User: A glutamate on one of the target's helices has the binder's arginine, isoleucine and valine gathered around it. The target is a winged helix-turn-helix transcriptional regulator from a Geminicoccaceae bacterium.

Target sequence: MSRLLDLEHFVPFRLNRLAGEISRRLSFVYGERFGIDIPQWRVIVTLGDGRNARAQDIANHTRMHKSSVSRAVSRLIARGLVERSSNDLDRREAPLQLTAEGERIFAELAPVVLDFEQCFLEGLEIGDRRSLQLLLDRLERKLGIGDT

Starting minibinder: GKLGELLVLSPEHRRVVFLYSAARITYLRRRLQLIEDPEERRRFIAEVFRRMRKRLVKIISRFMPGAAPALIERLADVTVELSQEEVARMLAAQ

Here is the predicted structure of the unmutated complex.
């Protein structure tokens, strides 16, 4: 490793490594139970959080490549978890939404992924957890993301 | 009562509505631990229920295609009111 960048203290590297490891571990939670991979989970959670989403909007929100989103959406439609909403607006791409079965799966997974977060943060005192949220908010605001 | 009004939903659809509501209450409880300022706590609680209501309207409309909008809104309101009562009991017990 080059001494030009000390990666163990380079914030972009550290955040990317943390996010990757967290995402991998979280995927065992939903993958084991529902056979959902990471791209599919990201589509489901985006739609379940109430975001209006054409496939492009999902790609932008999740920072996923468009082909990965398209493949995940196609698989979720084939599984009956996602559907296109009524096509009364744009003939090209109607917004996506969860089906009734998709809503059931999201509702069943929500408490489990919230428990994952709780366990992940275990060992941090409440003040440190507050500071973490504050710092994340400030960084996201600086980058123009999560500004809702 | 309020629970009785939800009987127009099928048992499976009621289960989903209750699971979603329980997850939102869990989320509220855990995030509220991170907020000390009473005004900020009130705003956060109000925002959670506002978003919950909007989502429940969408969820219930998917379960009851063709139902009158007023019925869908009422079922969402009933569900939010039940959740608000649960949160109130939870906070009073602290």
């Amino acid at each position: 490793m080059s001494r030009l960048l000390d990666l163990e203290h380079f914030v972009p590297f550290r955040l990317n490594r943390l996010a990757g490891e967290i995402s991998r571990r979280l995927s065992f939670v939903y993958g084991e139970r529902f056979g959902i991979d990471i791209p599919q989970w990201r589509v489901i959670v985006t739609l379940g959080d109430g975001r209006n989403a054409r496939a492009q909007d999902i790609a932008n929100h999740t920072r996923m490549h468009k082909s990965s989103v398209s493949r995940a959406v196609s698989r979720l439609i084939a599984r009956g978890l996602v559907e296109r909403s009524s096509n009364d607006l744009d003939r090209r791409e109607a917004p996506l939404q969860l089906t009734a079965e998709g809503e059931r799966i999201f509702a069943e997974l929500a408490p489990v992924v919230l428990d994952f977060e709780q366990c992940f943060l275990e060992g941090l005192e409440i003040g440190d957890r507050r500071s973490l949220q504050l710092l994340l908010d400030r960084l996201e605001r600086k980058l123009g993301i999560g500004d809702t | 009562g309020k629970l009785g009004e939800l009987l127009v939903l099928s048992p499976e659809h009621r289960r989903v509505v209750f699971l979603y509501s329980a997850a939102r209450i869990t989320y509220l409880r855990r995030r509220l631990q991170l907020i000390e300022d009473p005004e900020e706590r009130r705003r956060f609680i109000a925002e959670v229920f506002r978003r919950m209501r909007k989502r429940l309207v969408k969820i219930i409309s998917r379960f009851m295609p063709g139902a009158a909008p007023a019925l869908i809104e009422r079922l969402a309101d009933v569900t939010v009111e039940l959740s608000q009562e649960e949160v109130a009991r939870m906070l009073a017990a602290q």

How do they fit together?

Model: That glutamate is the target's Glu103. The binder's helix 2 runs from there past the target's Ala107 and Leu114 toward Arg130, while helix 3 covers Glu103 and the strand at Gln97. All structures and outcomes here are computed, not measured, with binding changes reflecting how a structure prediction model rates each variant's interface.

User: What does R15K+Q33M+I59D do to the binder?

Model: It ranks far lower, with no reliable pose. In the incumbent, the best design so far, binder Arg15 pairs with target Glu108, Gln33 grazes target Ile126, and Ile59 rests against Glu103. Aspartate at 59 could repel that glutamate, though the edits cannot be separated.

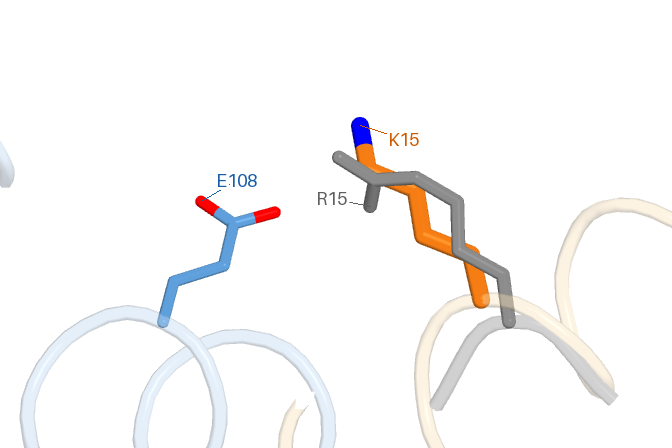
R15K near target Glu108, with the old side chain gray, the new one orange and target residues blue. Each close-up shows one of several predicted models, with close polar atoms joined by dashes; only those that persist from model to model count as bonds in the text.

User: And R30Y, in helix 2?

Model: Predicted affinity is essentially unchanged, so the incumbent stays. Binder Arg30 forms a salt bridge with target Asp115, hydrogen-bonds to Leu114's backbone and lies against Gln118. Tyrosine hydrogen-bonds to Asp115 and leans on the other two, apparently an even trade.

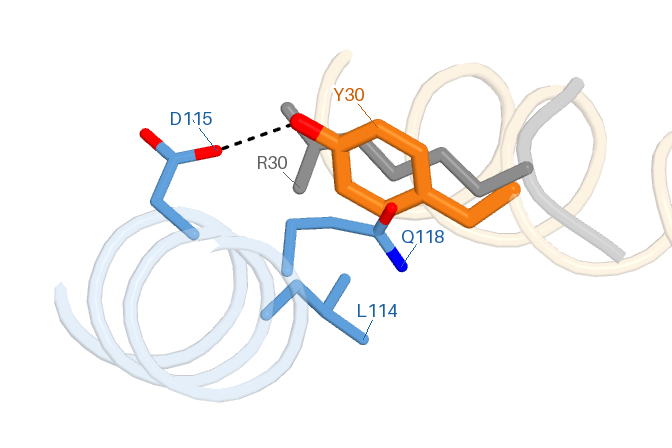
R30Y with target Leu114, Asp115 and Gln118.

User: How about L34M+E36R?

Model: Predicted affinity falls sharply, and the model cannot place the binder reliably. Its Leu34 normally nestles against target Ile126, Arg129 and Arg130, while Glu36, in the following loop, pairs with Arg130. Reversing that charge plausibly turns attraction into repulsion, but the methionine may also contribute.

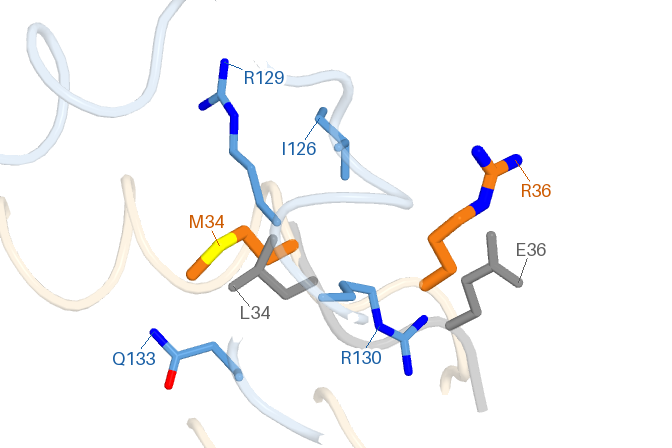
L34M+E36R with target Ile126, Arg129, Arg130 and Gln133.

User: What happens with H13Y+Y20I?

Model: The variant ranks lower. Both helix 2 positions only brush the target before and after, 13 at Ala100 and 20 around Ala107. Binder Ala23 settles against target Pro111 and Leu34 leaves target Ile126, but these shifts offer no clear explanation.

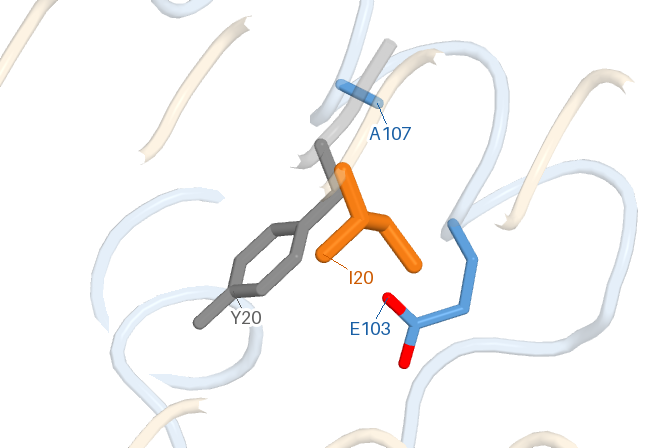
Y20I with target Glu103 and Ala107.

User: What about R15K+R55V?

Model: Predicted affinity falls. Binder Lys15 fails to keep arginine's salt bridge to target Glu108. In helix 3, Arg55 bridges to Glu103 and hydrogen-bonds to the backbone of target Gly48, whereas valine merely rests on Asp49. The Arg51 residues of the two chains also come close. Lost charge pairing is a likely cause.

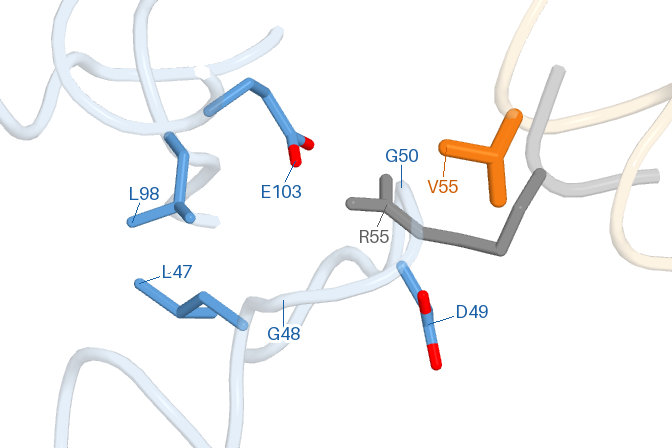
R55V with target Gly48, Asp49 and Glu103.

User: How does A23V+R30H+R62E fare?

Model: It ranks much lower, and its placement is uncertain. Valine adds bulk where binder Ala23 skims target Pro111, and histidine lacks Arg30's reach toward Asp115. Binder Arg62 lies on target Gln97 and hydrogen-bonds to Leu98's backbone, a bond glutamate's side chain cannot donate. Any of these could matter.

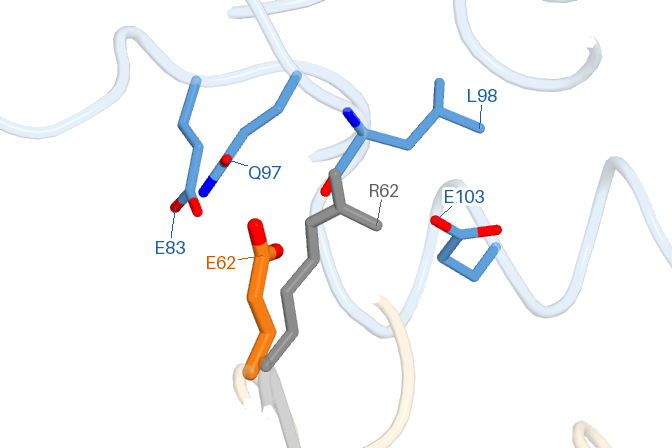
R62E, laid onto the earlier design's pose, with target Glu83, Gln97, Leu98 and Glu103.

User: And L34Q by itself?

Model: Predicted affinity falls steeply, leaving no dependable pose. Binder Leu34 sits among target Ile126, Arg129 and Arg130. Arginines have long hydrocarbon stems, so this patch is probably greasier than its charges suggest and suits a polar amide poorly.

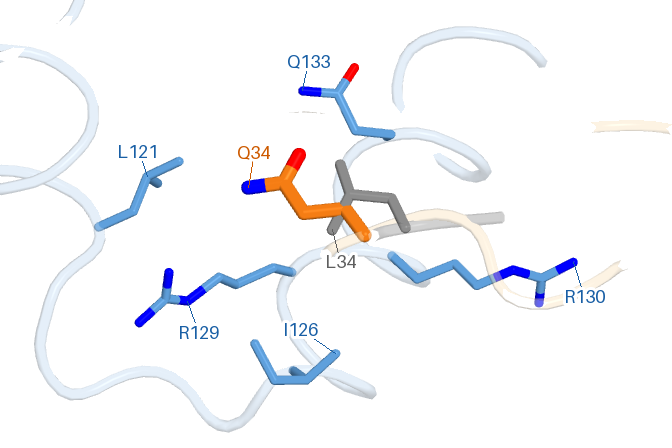
L34Q with target Ile126, Arg129, Arg130 and Gln133.

User: What comes of I59M+R62H, both in helix 3?

Model: This one ranks lower. Binder Met59 still rests on target Glu103, and His62 keeps the contacts with Gln97 and Leu98's backbone, adding a hydrogen bond to Gln97. Farther away, binder Leu34 trades target Ile126 for Gln133. The contacts leave the drop unexplained, though losing a positive charge near Glu103 might contribute.

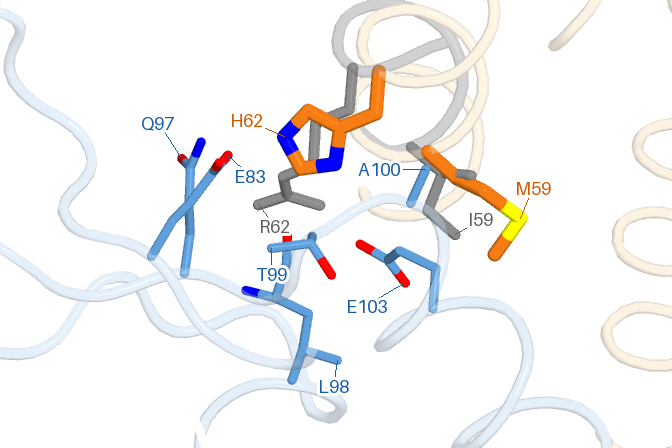
I59M+R62H with target Gln97, Leu98 and Glu103.

User: What about R62Y alone?

Model: It ranks far lower, with no trustworthy arrangement of the chains. Binder Arg62 reaches along target Gln97 to Leu98's backbone, with acidic residues nearby. A bulky, neutral ring presumably matches neither that path nor that charge.

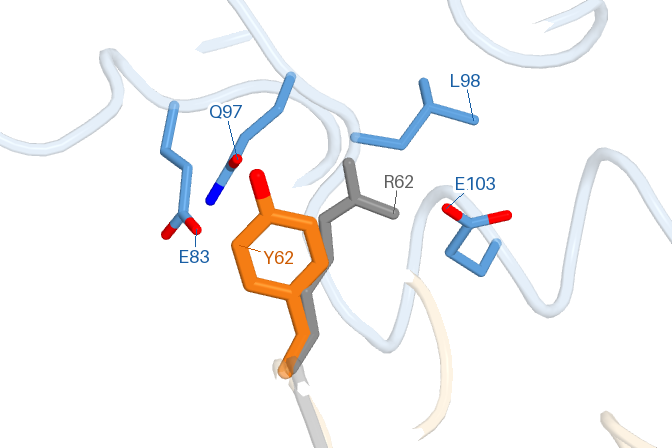
R62Y, laid onto the earlier design's pose, with target Glu83, Gln97, Leu98 and Glu103.

User: And A23E, midway along helix 2?

Model: Predicted affinity falls a long way, and the pose becomes unreliable. Binder Ala23 only grazes target Ala110, Pro111 and Leu114, but all are nonpolar. Glutamate likely forces bulk and an unpaired charge into a narrow gap.

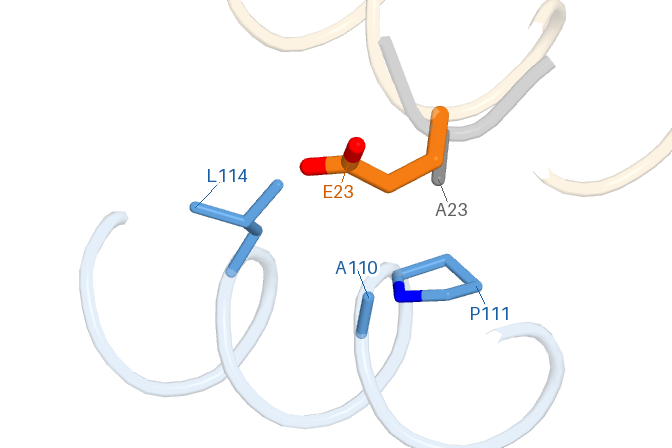
A23E with target Ala110, Pro111 and Leu114.

User: How does R15Y+Y27W do?

Model: It ranks higher and becomes the incumbent. Binder Tyr15 lies against target Glu108 in place of the salt bridge, and Trp27 takes over tyrosine's seat on Leu114. Binder Thr26 loses touch with Leu114, while Arg62 and Phe63 close onto Glu103. Broader aromatic surfaces may seat the binder better, but neither edit can be credited alone.

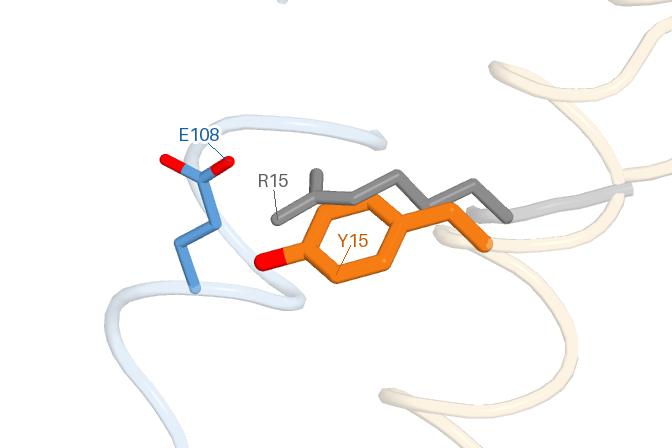
R15Y with target Glu108.

User: What does K58Q do on that background?

Model: Predicted affinity rises, so the edit carries forward. Binder Lys58, in helix 3, hydrogen-bonds to the backbone of target Gly50, and glutamine only skims that residue. Binder Arg30 gains a hydrogen bond to target Gln118, but the local contacts do not explain the improvement.

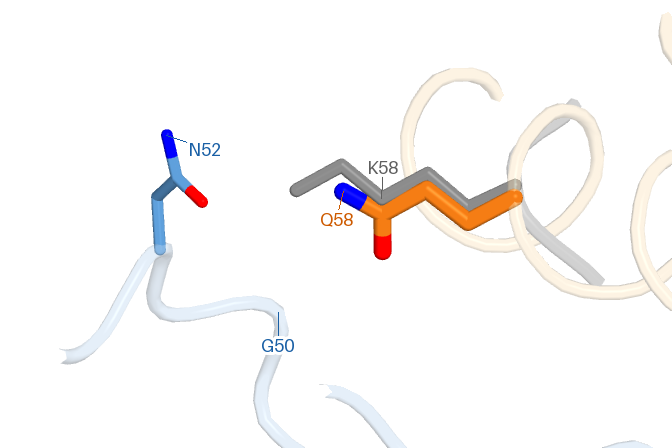
K58Q with target Gly50 and Asn52.

User: And L19F+I59L?

Model: The variant ranks far lower and finds no convincing pose. Binder Leu19 fits against target Ala107 and Glu108, and Ile59 against Glu103. Both replacements remain hydrophobic, which suggests that shape matters at one or both positions.

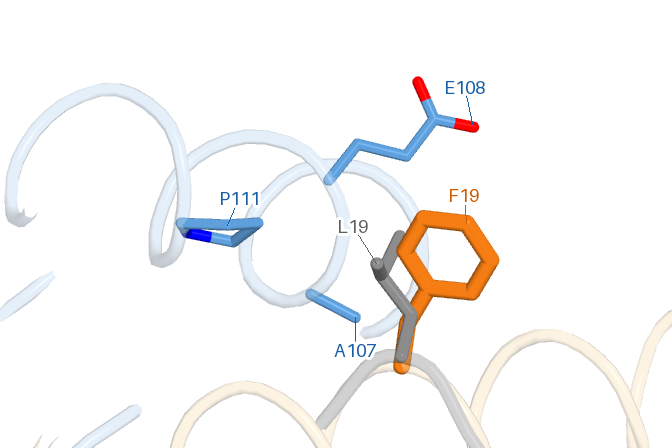
L19F with target Ala107, Glu108 and Pro111.

User: What about Y15H+R55M?

Model: Predicted affinity falls heavily, and no reliable complex emerges. Binder Tyr15 only brushes target Glu108 in the incumbent, whereas Arg55 lies along the target's Gly48 to Gly50. Methionine can supply neither its backbone hydrogen bond nor its salt bridge to Glu103, making that edit the likelier cause, though histidine may share the blame.

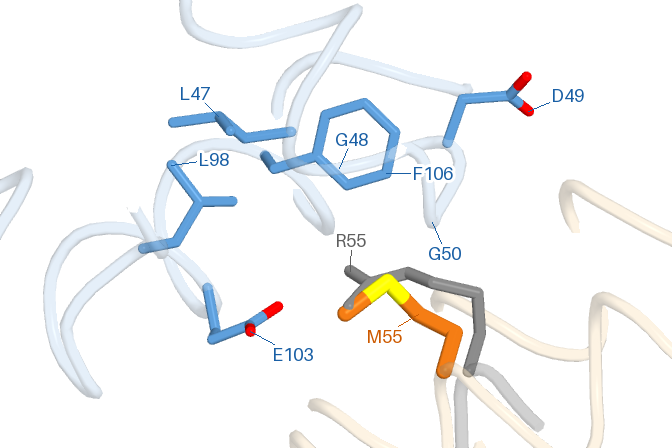
R55M with target Gly48, Asp49, Gly50 and Glu103.

User: How does A22G+R30Y+P69E compare?

Model: It ranks higher and replaces the incumbent. Binder Tyr30 stays against target Gln118 but gives up arginine's hydrogen bonds to it and to Leu114's backbone. Positions 22, in helix 2, and 69, in helix 4, have no lasting target contact before or after. Elsewhere, binder Tyr15 gains a hydrogen bond to target Glu108, and Arg31 a salt bridge to Glu117. R30Y alone is neutral on the starting design, so the gain may come from a subtle reseating, with no single edit clearly responsible.

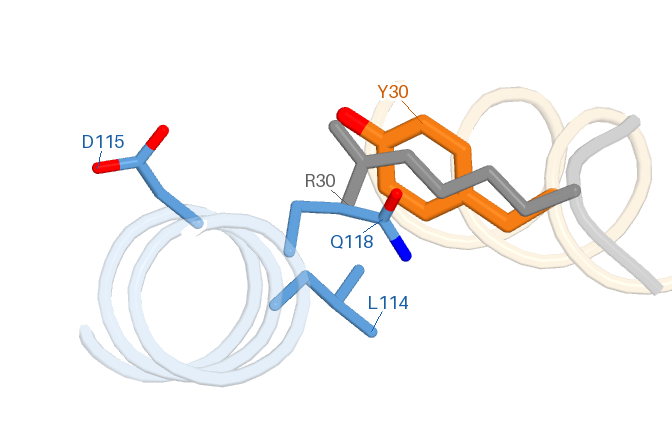
R30Y with target Leu114, Asp115 and Gln118.

User: And L19K+G66K+Q94E?

Model: Predicted affinity falls markedly, with no credible pose, so the incumbent holds. Binder loop residues Gly66 and Gln94 have no steady hold on the target, while Leu19 covers target Ala107 and Glu108. Burying lysine there may be costly, although replacing the flexible glycine could also disturb the fold.

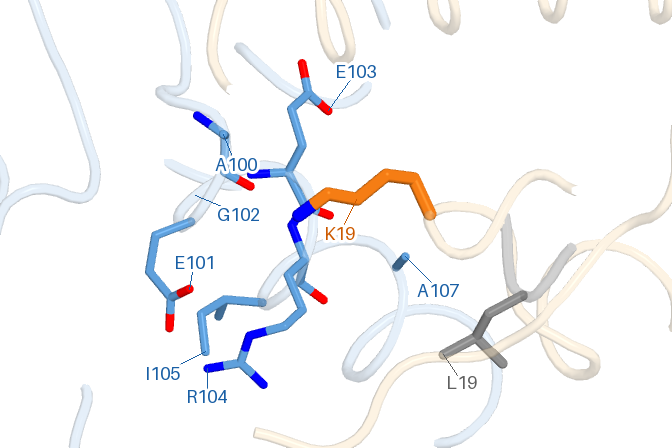
L19K, laid onto the earlier design's pose, with target Glu103, Arg104 and Ala107.

User: Which design comes out best overall?

Model: The one carrying R15Y+A22G+Y27W+R30Y+K58Q+P69E. It ranks far higher than the start, and its interface is predicted with confidence.

Final sequence: GKLGELLVLSPEHRYVVFLYSGARITWLRYRLQLIEDPEERRRFIAEVFRRMRKRLVQIISRFMPGAAEALIERLADVTVELSQEEVARMLAAQ

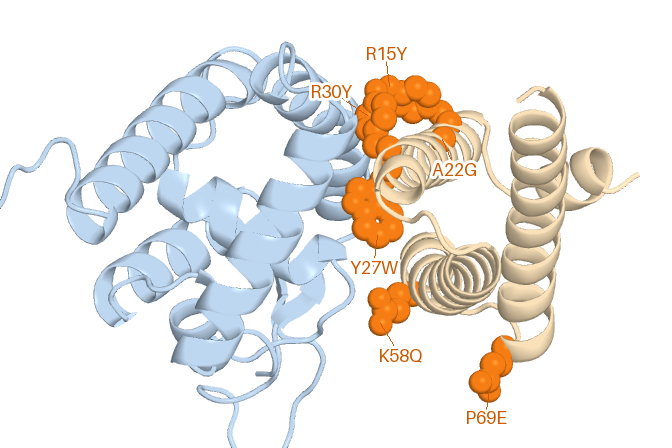
The whole final complex, with the target pale blue, the binder pale orange and side chains that differ from the start as orange spheres.

User: So what does this target want from a binder?

Model: The predictions favor a largely nonpolar helix face with charged anchors around it. On helix 2, that means leucine at 19 against target Ala107, a small alanine at 23 near Pro111, and leucine at 34 against the stems of Arg129 and Arg130. The best design also sets Tyr15 on target Glu108, Trp27 on Leu114 and Tyr30 on Gln118, though these gains come only in combinations.

On helix 3, the predictions favor arginines at 55 and 62, which in the final model pair with target Glu103 and hydrogen-bond to the backbones of Gly48 and Leu98. Isoleucine suits 59, and glutamine outranks lysine at 58. Binder Arg31 and Glu36 complement target Glu117 and Arg130.

The clearest things to avoid, each shown by a lone edit, are glutamate at 23, glutamine at 34 and tyrosine at 62. Combined edits also argue, less firmly, against replacing Leu19, Arg55 or Ile59, or setting like charges against the target's Glu103 or Arg130.